# Editing a nanobody against a Brachypodium reverse transcriptase zinc-binding domain-containing protein

The target sequence came from a reverse transcriptase zinc-binding domain-containing protein of *Brachypodium distachyon*: MDEDINHLMLGCVVSRQIWFSVLDRWEKREWVPGALSTMADWWPSLDAGGRKNRRNLNTAVTLVCWSIWKHRNAVVFDGATPSVSQVLRVISQEGDAWPRQRAS

The starting binder was a nanobody (VHH) of 119 residues: QVQLQESGGGLVQAGGSLRLSCAASGITSDNYMMAWYRQTPGKQRERIAIIYSFGLTDYVDSVKGRFTISRDDAKNTMYLQMNSLIPEDTAVYYCNLEEASYFTLPEFWGRGTQVTVSS

Here is the predicted structure of the unmutated complex.
Amino acid sequence: MDEDINHLMLGCVVSRQIWFSVLDRWEKREWVPGALSTMADWWPSLDAGGRKNRRNLNTAVTLVCWSIWKHRNAVVFDGATPSVSQVLRVISQEGDAWPRQRAS
Amino acid sequence: QVQLQESGGGLVQAGGSLRLSCAASGITSDNYMMAWYRQTPGKQRERIAIIYSFGLTDYVDSVKGRFTISRDDAKNTMYLQMNSLIPEDTAVYYCNLEEASYFTLPEFWGRGTQVTVSS
């Protein structure tokens, strides 16, 4: 199966690089998904350490997923070339919410 | 079509150093990740170091502090600097490349280069 939600968000080469970079910056390399991870198992397994932190984590994970989905659509429908750095740039511009909210 | 060529393997005394190179050709994107694997007879191939398109690296514990992976994007070439070599590092070392894709997992391998560490 070349494309399903788990492959798109977690397992493909673009997403694996994005998650490694994001999670390394959050100092959470132990959260890096595997090639066969599923959204249903992986996302709930992340230990945010409280209700406020869970909300902030869910917002940050949603931003990353949205950025991946938007970029994949640009590749598929607009002929864009896959670019890990461009997705990371979008994520950085739209949200440092997880690290910044954790500091509050 | 992506093709990978390893070089730099050979015989070295324990405590010595080697630098492996992997030159990649036929790449269609600069968004690829590369890794070094090694294999000893009778064992499964193991990934020992990885470098991502954005330059972050990761290592298995047995080589941390002794091996350094790096890449030269202008030459599409990856390197493995291997210091403080021990006989247990004796193996065939393989270059691995995965190109960025949403639809498949295009994975390419080199033919391997032998590293032998004598005591």

The site was mostly helical. The binder's CDR2 loop lay along the target helix bearing Gln17, Phe20, Ser21 and Asp24, and reached Arg29. CDR3 met a largely nonpolar patch around target Leu8, Val14, His71 and Val75, while CDR1 touched the target loop at Pro82.

All structures were predictions, and each effect was worked out by comparing modelled interfaces, with nothing measured. Numbering runs sequentially along each chain and follows no antibody scheme. Each variant was made from the best design so far, called the reference.

## CDR3 and the nonpolar patch

Y102F removed the hydroxyl from binder Tyr102, which lay against target Leu8, Cys12, Val14, Ile68, His71, Arg72 and Val75 and hydrogen-bonded to His71. Predicted binding improved, and this variant became the reference. Phe102 kept a backbone hydrogen bond to target His7 and most of the packing, but lost the His71 bond and the contacts with Cys12 and Ile68. The hydroxyl may have cost more to bury than its bond repaid.

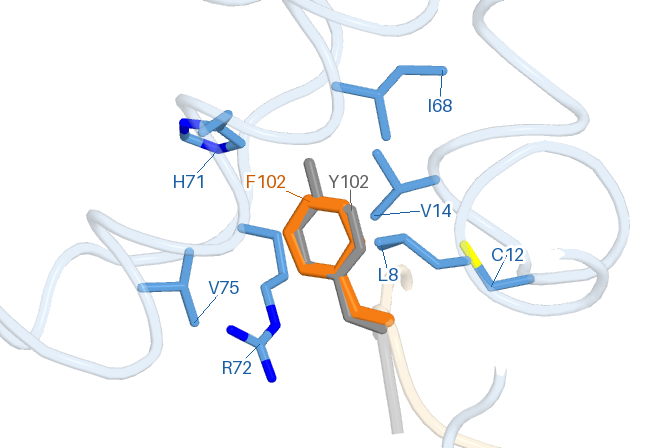
Y102F is shown with the old side chain in gray, the new one in orange, and target residues including Leu8, Val14 and His71 in blue. In every panel, a dashed line is a polar contact in that particular model; some don't hold up in repeat predictions, and the text doesn't count them.

## Polar contacts in CDR1 and CDR2

N31V put valine in place of binder Asn31, which hydrogen-bonded to the backbone of target Pro82. The predicted effect on binding was a large reduction, and the nanobody could no longer be placed reliably. Valine's side chain cannot form hydrogen bonds, so it probably left this part of the target backbone without a partner.

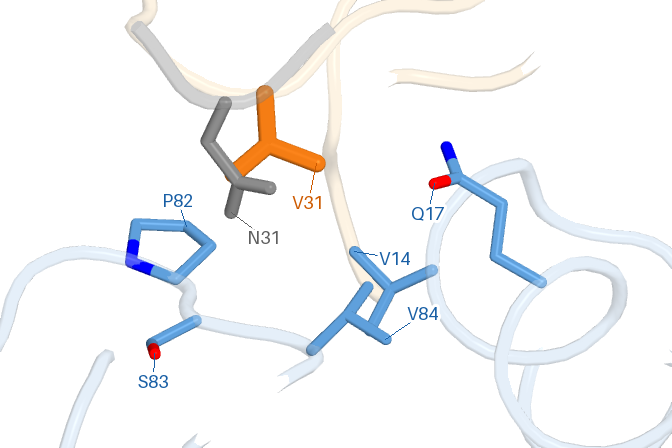
N31V is shown near target Pro82, Ser83 and Val84.

D58Y replaced binder Asp58 in CDR2, which touched target Phe20 and formed a salt bridge with Arg29. Relative to the reference, the modelled interaction was far weaker. No dependable pose emerged, plausibly because tyrosine removed the negative charge while adding bulk.

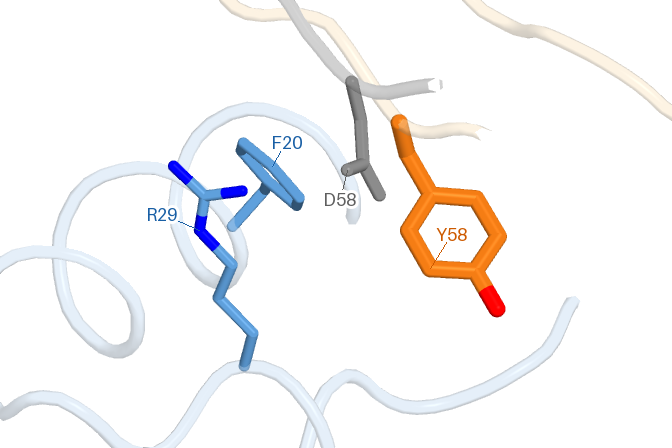
D58Y is shown with target Phe20 and Arg29.

N31I exchanged binder Asn31, the partner of the target's Pro82 backbone, for isoleucine. Predicted binding fell sharply, and the arrangement of the complex became uncertain. Like valine, isoleucine is nonpolar and branches next to the backbone, and its extra carbon apparently did not make up for the missing polar group.

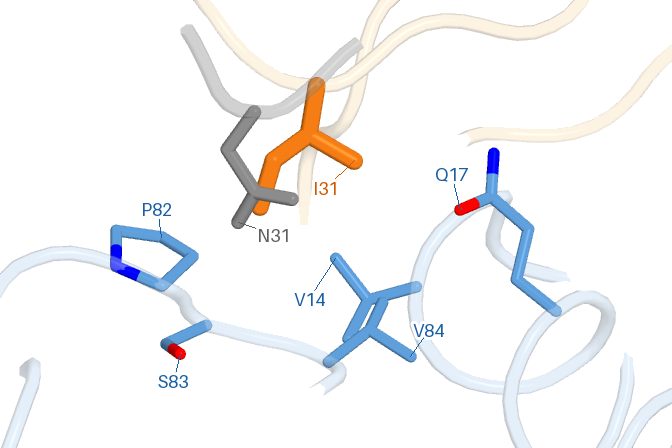
N31I is shown near target Gln17, Pro82 and Val84.

## CDR2 at Gln17 and Phe20

Y52R put arginine at binder Tyr52, whose ring rested against target Gln17 and Phe20. Judged against the reference, the computed effect was a large loss of binding. The pose was unresolved, but a flexible, charged chain was probably a poor substitute for a flat ring.

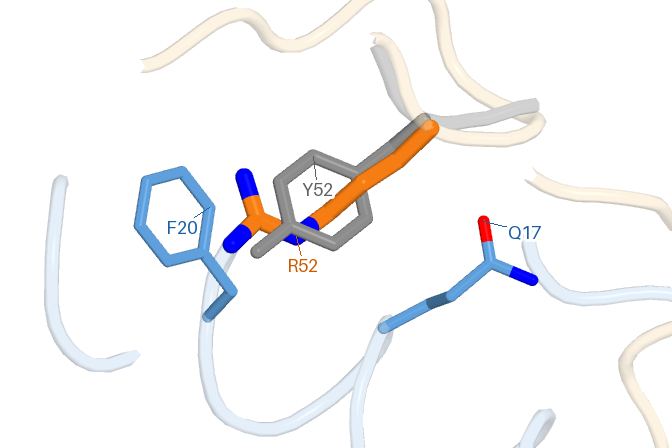
Y52R is laid onto the earlier design's pose beside target Gln17 and Phe20.

Y52H offered the same target residues, Gln17 and Phe20, a smaller ring. It made the predicted interaction weaker, though less drastically than arginine had. His52 still touched both, so the contacts alone did not explain the loss. Its smaller, more polar ring may have covered them less well.

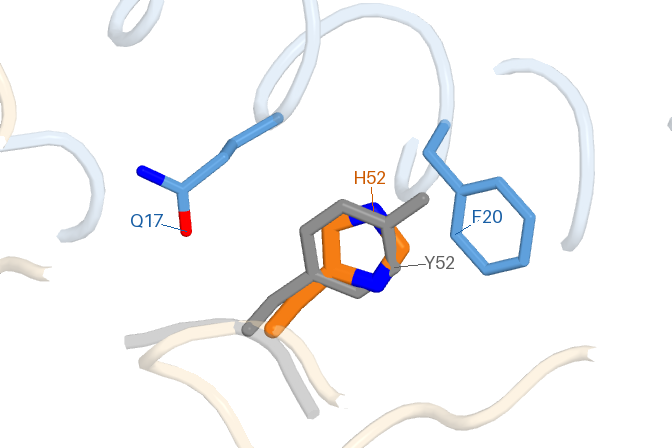
Y52H is shown with target Gln17 and Phe20.

## The CDR3 and CDR2 contact surfaces

F102V shrank binder Phe102, which contacted target Leu8, Val14, His71, Arg72 and Val75. Binding was predicted to drop steeply, and no trustworthy placement was found. Valine was probably too short to span the patch.

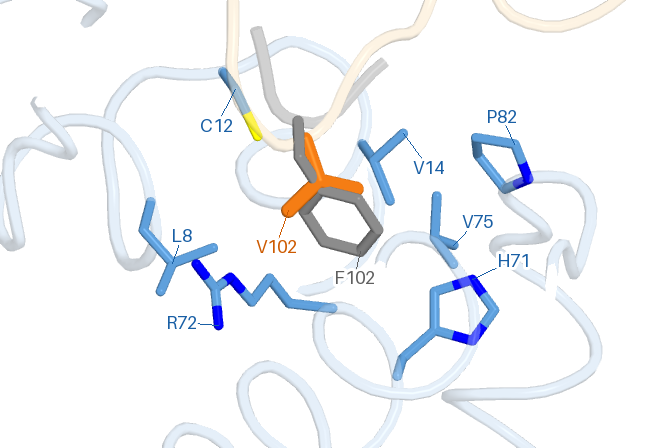
F102V is shown among target Leu8, Val14, His71 and Val75.

D58F placed phenylalanine where binder Asp58 met target Phe20 and paired with Arg29. The expected effect on binding was a large reduction, with no settled pose. As with tyrosine, any ring stacking with Phe20 seemed unable to replace the salt bridge.

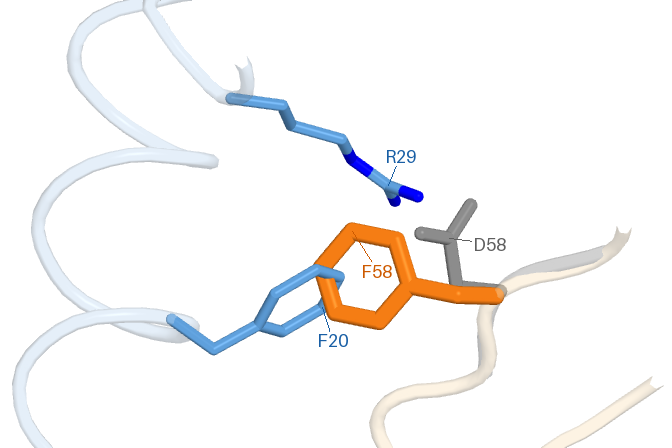
D58F is laid onto the earlier design's pose near target Phe20 and Arg29.

Y52W enlarged the ring of binder Tyr52, which lay against target Gln17 and Phe20. The modelled interaction became much weaker than the reference's, and its geometry was uncertain. Together with histidine, this suggested that ring size and shape mattered here as well as aromatic character.

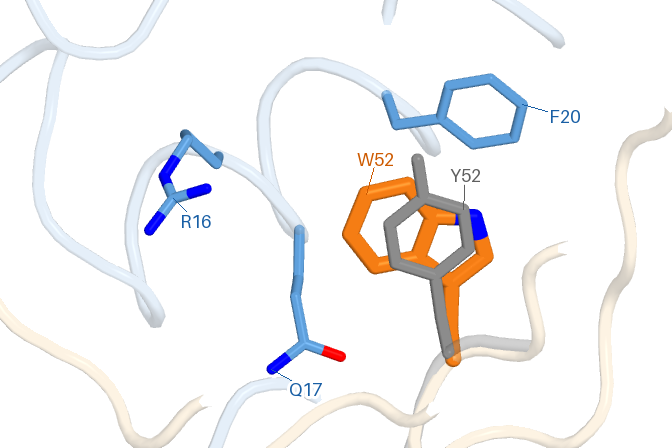
Y52W is laid onto the earlier design's pose near target Arg16, Gln17 and Phe20.

F54N substituted a small amide for binder Phe54, which in the reference touched target Gln17, Ser21 and Val84. Predicted binding was greatly reduced, leaving no reliable contacts to inspect. Asparagine probably lacked the reach and nonpolar surface to link the Gln17 helix with Val84.

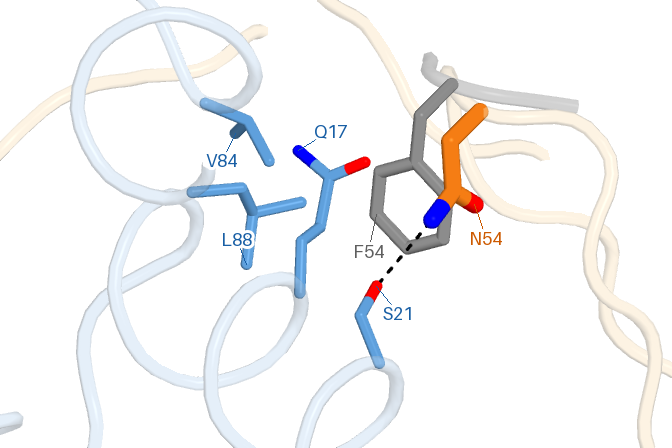
F54N is shown with target Gln17, Ser21, Val84 and Leu88.

S53F changed binder Ser53, which hydrogen-bonded to target Gln17 through both backbone and side chain. The computed effect was a severe loss of binding, and the nanobody's position was left in doubt. Phenylalanine removed the hydroxyl and may also have crowded a spot where the chains approached closely.

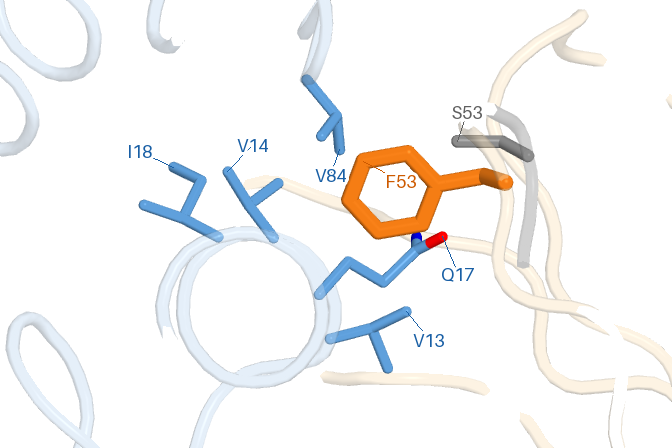
S53F is laid onto the earlier design's pose near target Val13, Val14 and Gln17.

L56W introduced tryptophan at binder Leu56, which sat against target Phe20, Ser21 and Asp24. It made the predicted interaction far weaker, without a credible pose. The large, rigid ring may have kept CDR2 from lying along the helix.

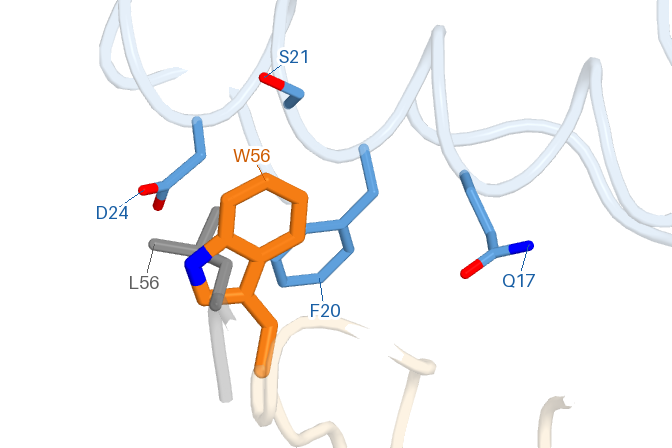
L56W is shown with target Phe20, Ser21 and Asp24.

## CDR1 and the Pro82 loop

N31S shortened binder Asn31, still bonded to the backbone of target Pro82, to serine. Predicted binding improved, and the reference now carried Y102F/N31S. In place of the Pro82 bond, Ser31 hydrogen-bonded to the backbone of target Val84 and nestled against that residue, while its own backbone bonded to Gln17. A small polar side chain probably let CDR1 sit closer and still supply the hydrogen bond that valine and isoleucine could not.

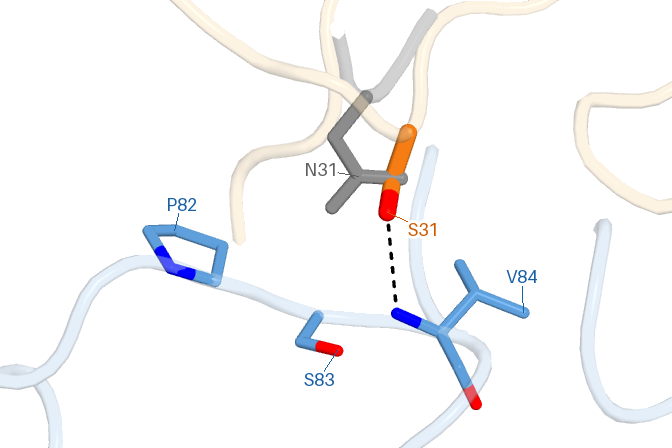
N31S is shown with target Pro82, Ser83 and Val84.

## The target's Arg29 and Arg16

D58E lengthened binder Asp58, the partner of target Phe20 and Arg29, by one methylene. Judged against the new reference, the predicted effect on binding was a reduction. Glu58 still touched Phe20 but lost the salt bridge despite keeping the charge, which suggested that the pairing depended on aspartate's length.

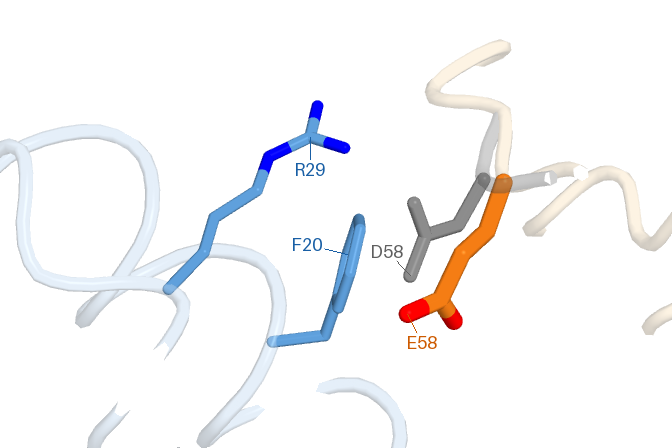
D58E is shown with target Phe20 and Arg29.

E98Y replaced binder Glu98 in CDR3, which contacted target Val13 and formed a salt bridge with Arg16. The modelled interaction was much weaker, and the complex could not be placed with confidence. Losing the charge pair was a likely cause, though the added bulk could also have contributed.

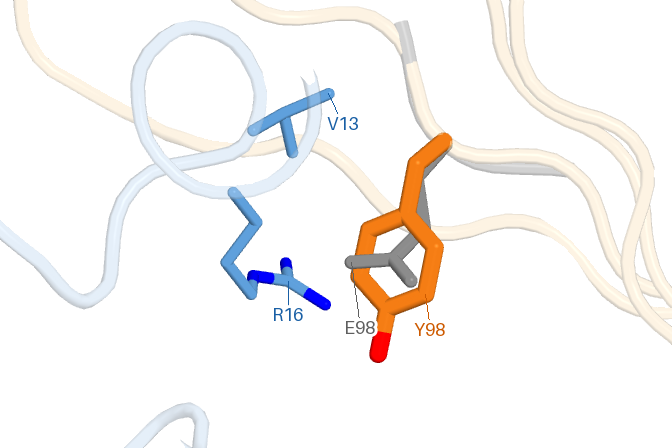
E98Y is laid onto the earlier design's pose beside target Val13 and Arg16.

## The aromatic positions of CDR3 and CDR2

F102I put isoleucine where binder Phe102 met target Leu8, Val14, His71, Arg72 and Val75. Predicted binding was reduced. Ile102 gained target Cys12 but lost His71. Nearby, binder Ser101 lost its backbone hydrogen bonds to target Val13 and Val14, and binder Leu105 came to touch His7. Isoleucine seemed to fill the patch better than valine but less well than the ring.

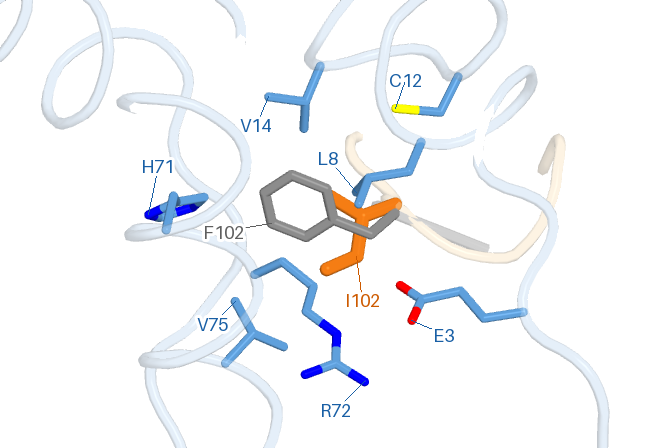
F102I is shown among target Leu8, Cys12, Val14 and His71.

Y52R was tried again, now alongside Ser31, with binder Tyr52 still resting on target Gln17 and Phe20. The computed effect on binding was a large reduction. The pose shifted, and Arg52 touched only Phe20. Binder Phe54 lost target Gln17 and Ser21, and binder Leu56 lost Asp24, suggesting that Tyr52 helped to seat the rest of CDR2.

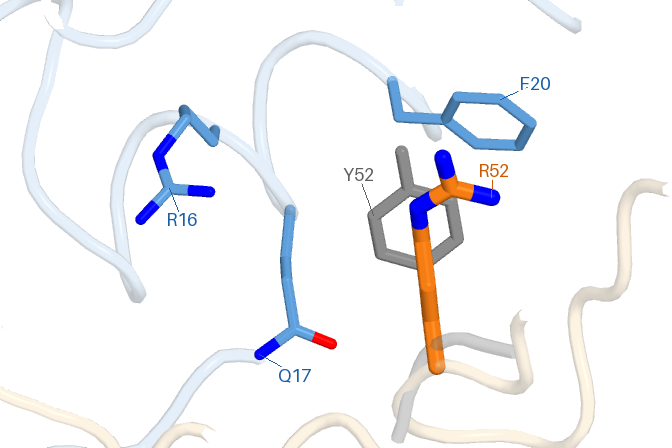
Y52R is shown with target Arg16, Gln17 and Phe20.

F54Y added a hydroxyl to binder Phe54, which in this reference contacted target Gln17, Phe20, Ser21, Val84 and Leu88. It made the predicted interaction stronger, and the reference became Y102F/N31S/F54Y. Tyr54 kept those contacts and hydrogen-bonded to the target backbone at Gln17 and Ser21. In CDR3, Phe103 gained target Arg72 and Leu105 gained target His7, while Ser101 lost its backbone bonds to target Val13 and Val14. The benefit probably came from adding polar bonds while keeping the ring that asparagine had lacked.

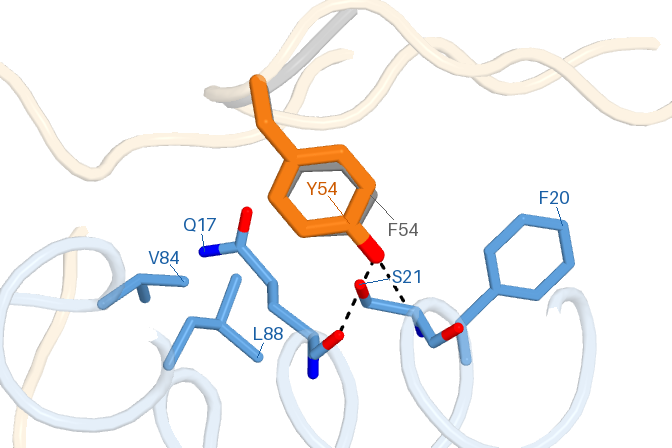
F54Y is shown with target Gln17, Phe20, Ser21, Val84 and Leu88.

F102L substituted leucine for binder Phe102, which now touched target Leu8, Val14, Ile68, His71, Arg72, Val75 and Pro82 and bonded through its backbone to His7. Predicted binding was about unchanged, so the reference kept phenylalanine. Leu102 lost Ile68, Pro82 and the His7 bond but held the rest, including His71. A ring was apparently not essential, perhaps because leucine, branching farther from the backbone than isoleucine or valine, better mimicked its shape.

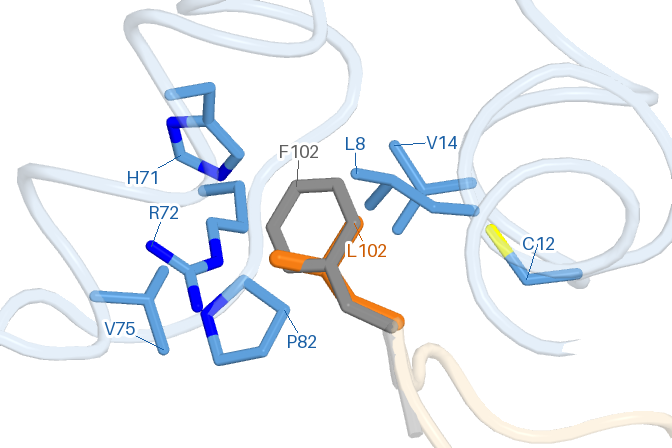
F102L is shown among target Leu8, Val14, His71 and Val75.

## The whole interface

The best design was Y102F/N31S/F54Y, which had a confidently modelled interface and was predicted to bind far better than the starting nanobody: QVQLQESGGGLVQAGGSLRLSCAASGITSDSYMMAWYRQTPGKQRERIAIIYSYGLTDYVDSVKGRFTISRDDAKNTMYLQMNSLIPEDTAVYYCNLEEASFFTLPEFWGRGTQVTVSS

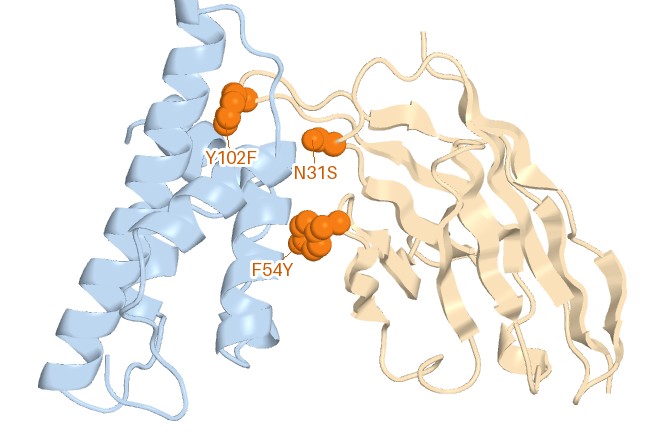
The final complex is shown with the target in pale blue, the binder in pale orange, and the side chains changed by Y102F/N31S/F54Y as orange spheres.

The predictions favored a large nonpolar side chain at binder position 102, facing the target's Leu8, Val14, His71 and Val75. Phenylalanine and leucine served about equally, tyrosine and isoleucine less well, and valine poorly. At position 31 they favored serine, small and able to bond to the target backbone, over asparagine, and strongly disfavored valine and isoleucine.

Along the target helix bearing Gln17 and Phe20, the predictions favored a closely fitted CDR2, with Tyr52 and Leu56 for packing, a small Ser53 bonded to Gln17, and Tyr54 supplying both a ring and a hydroxyl. They also favored keeping binder Asp58 opposite target Arg29 and binder Glu98 opposite target Arg16. The changes to avoid were aromatic replacements for either acid, a longer acid at 58, bulky rings at 53 or 56, a small amide at 54, and arginine, histidine or tryptophan at 52.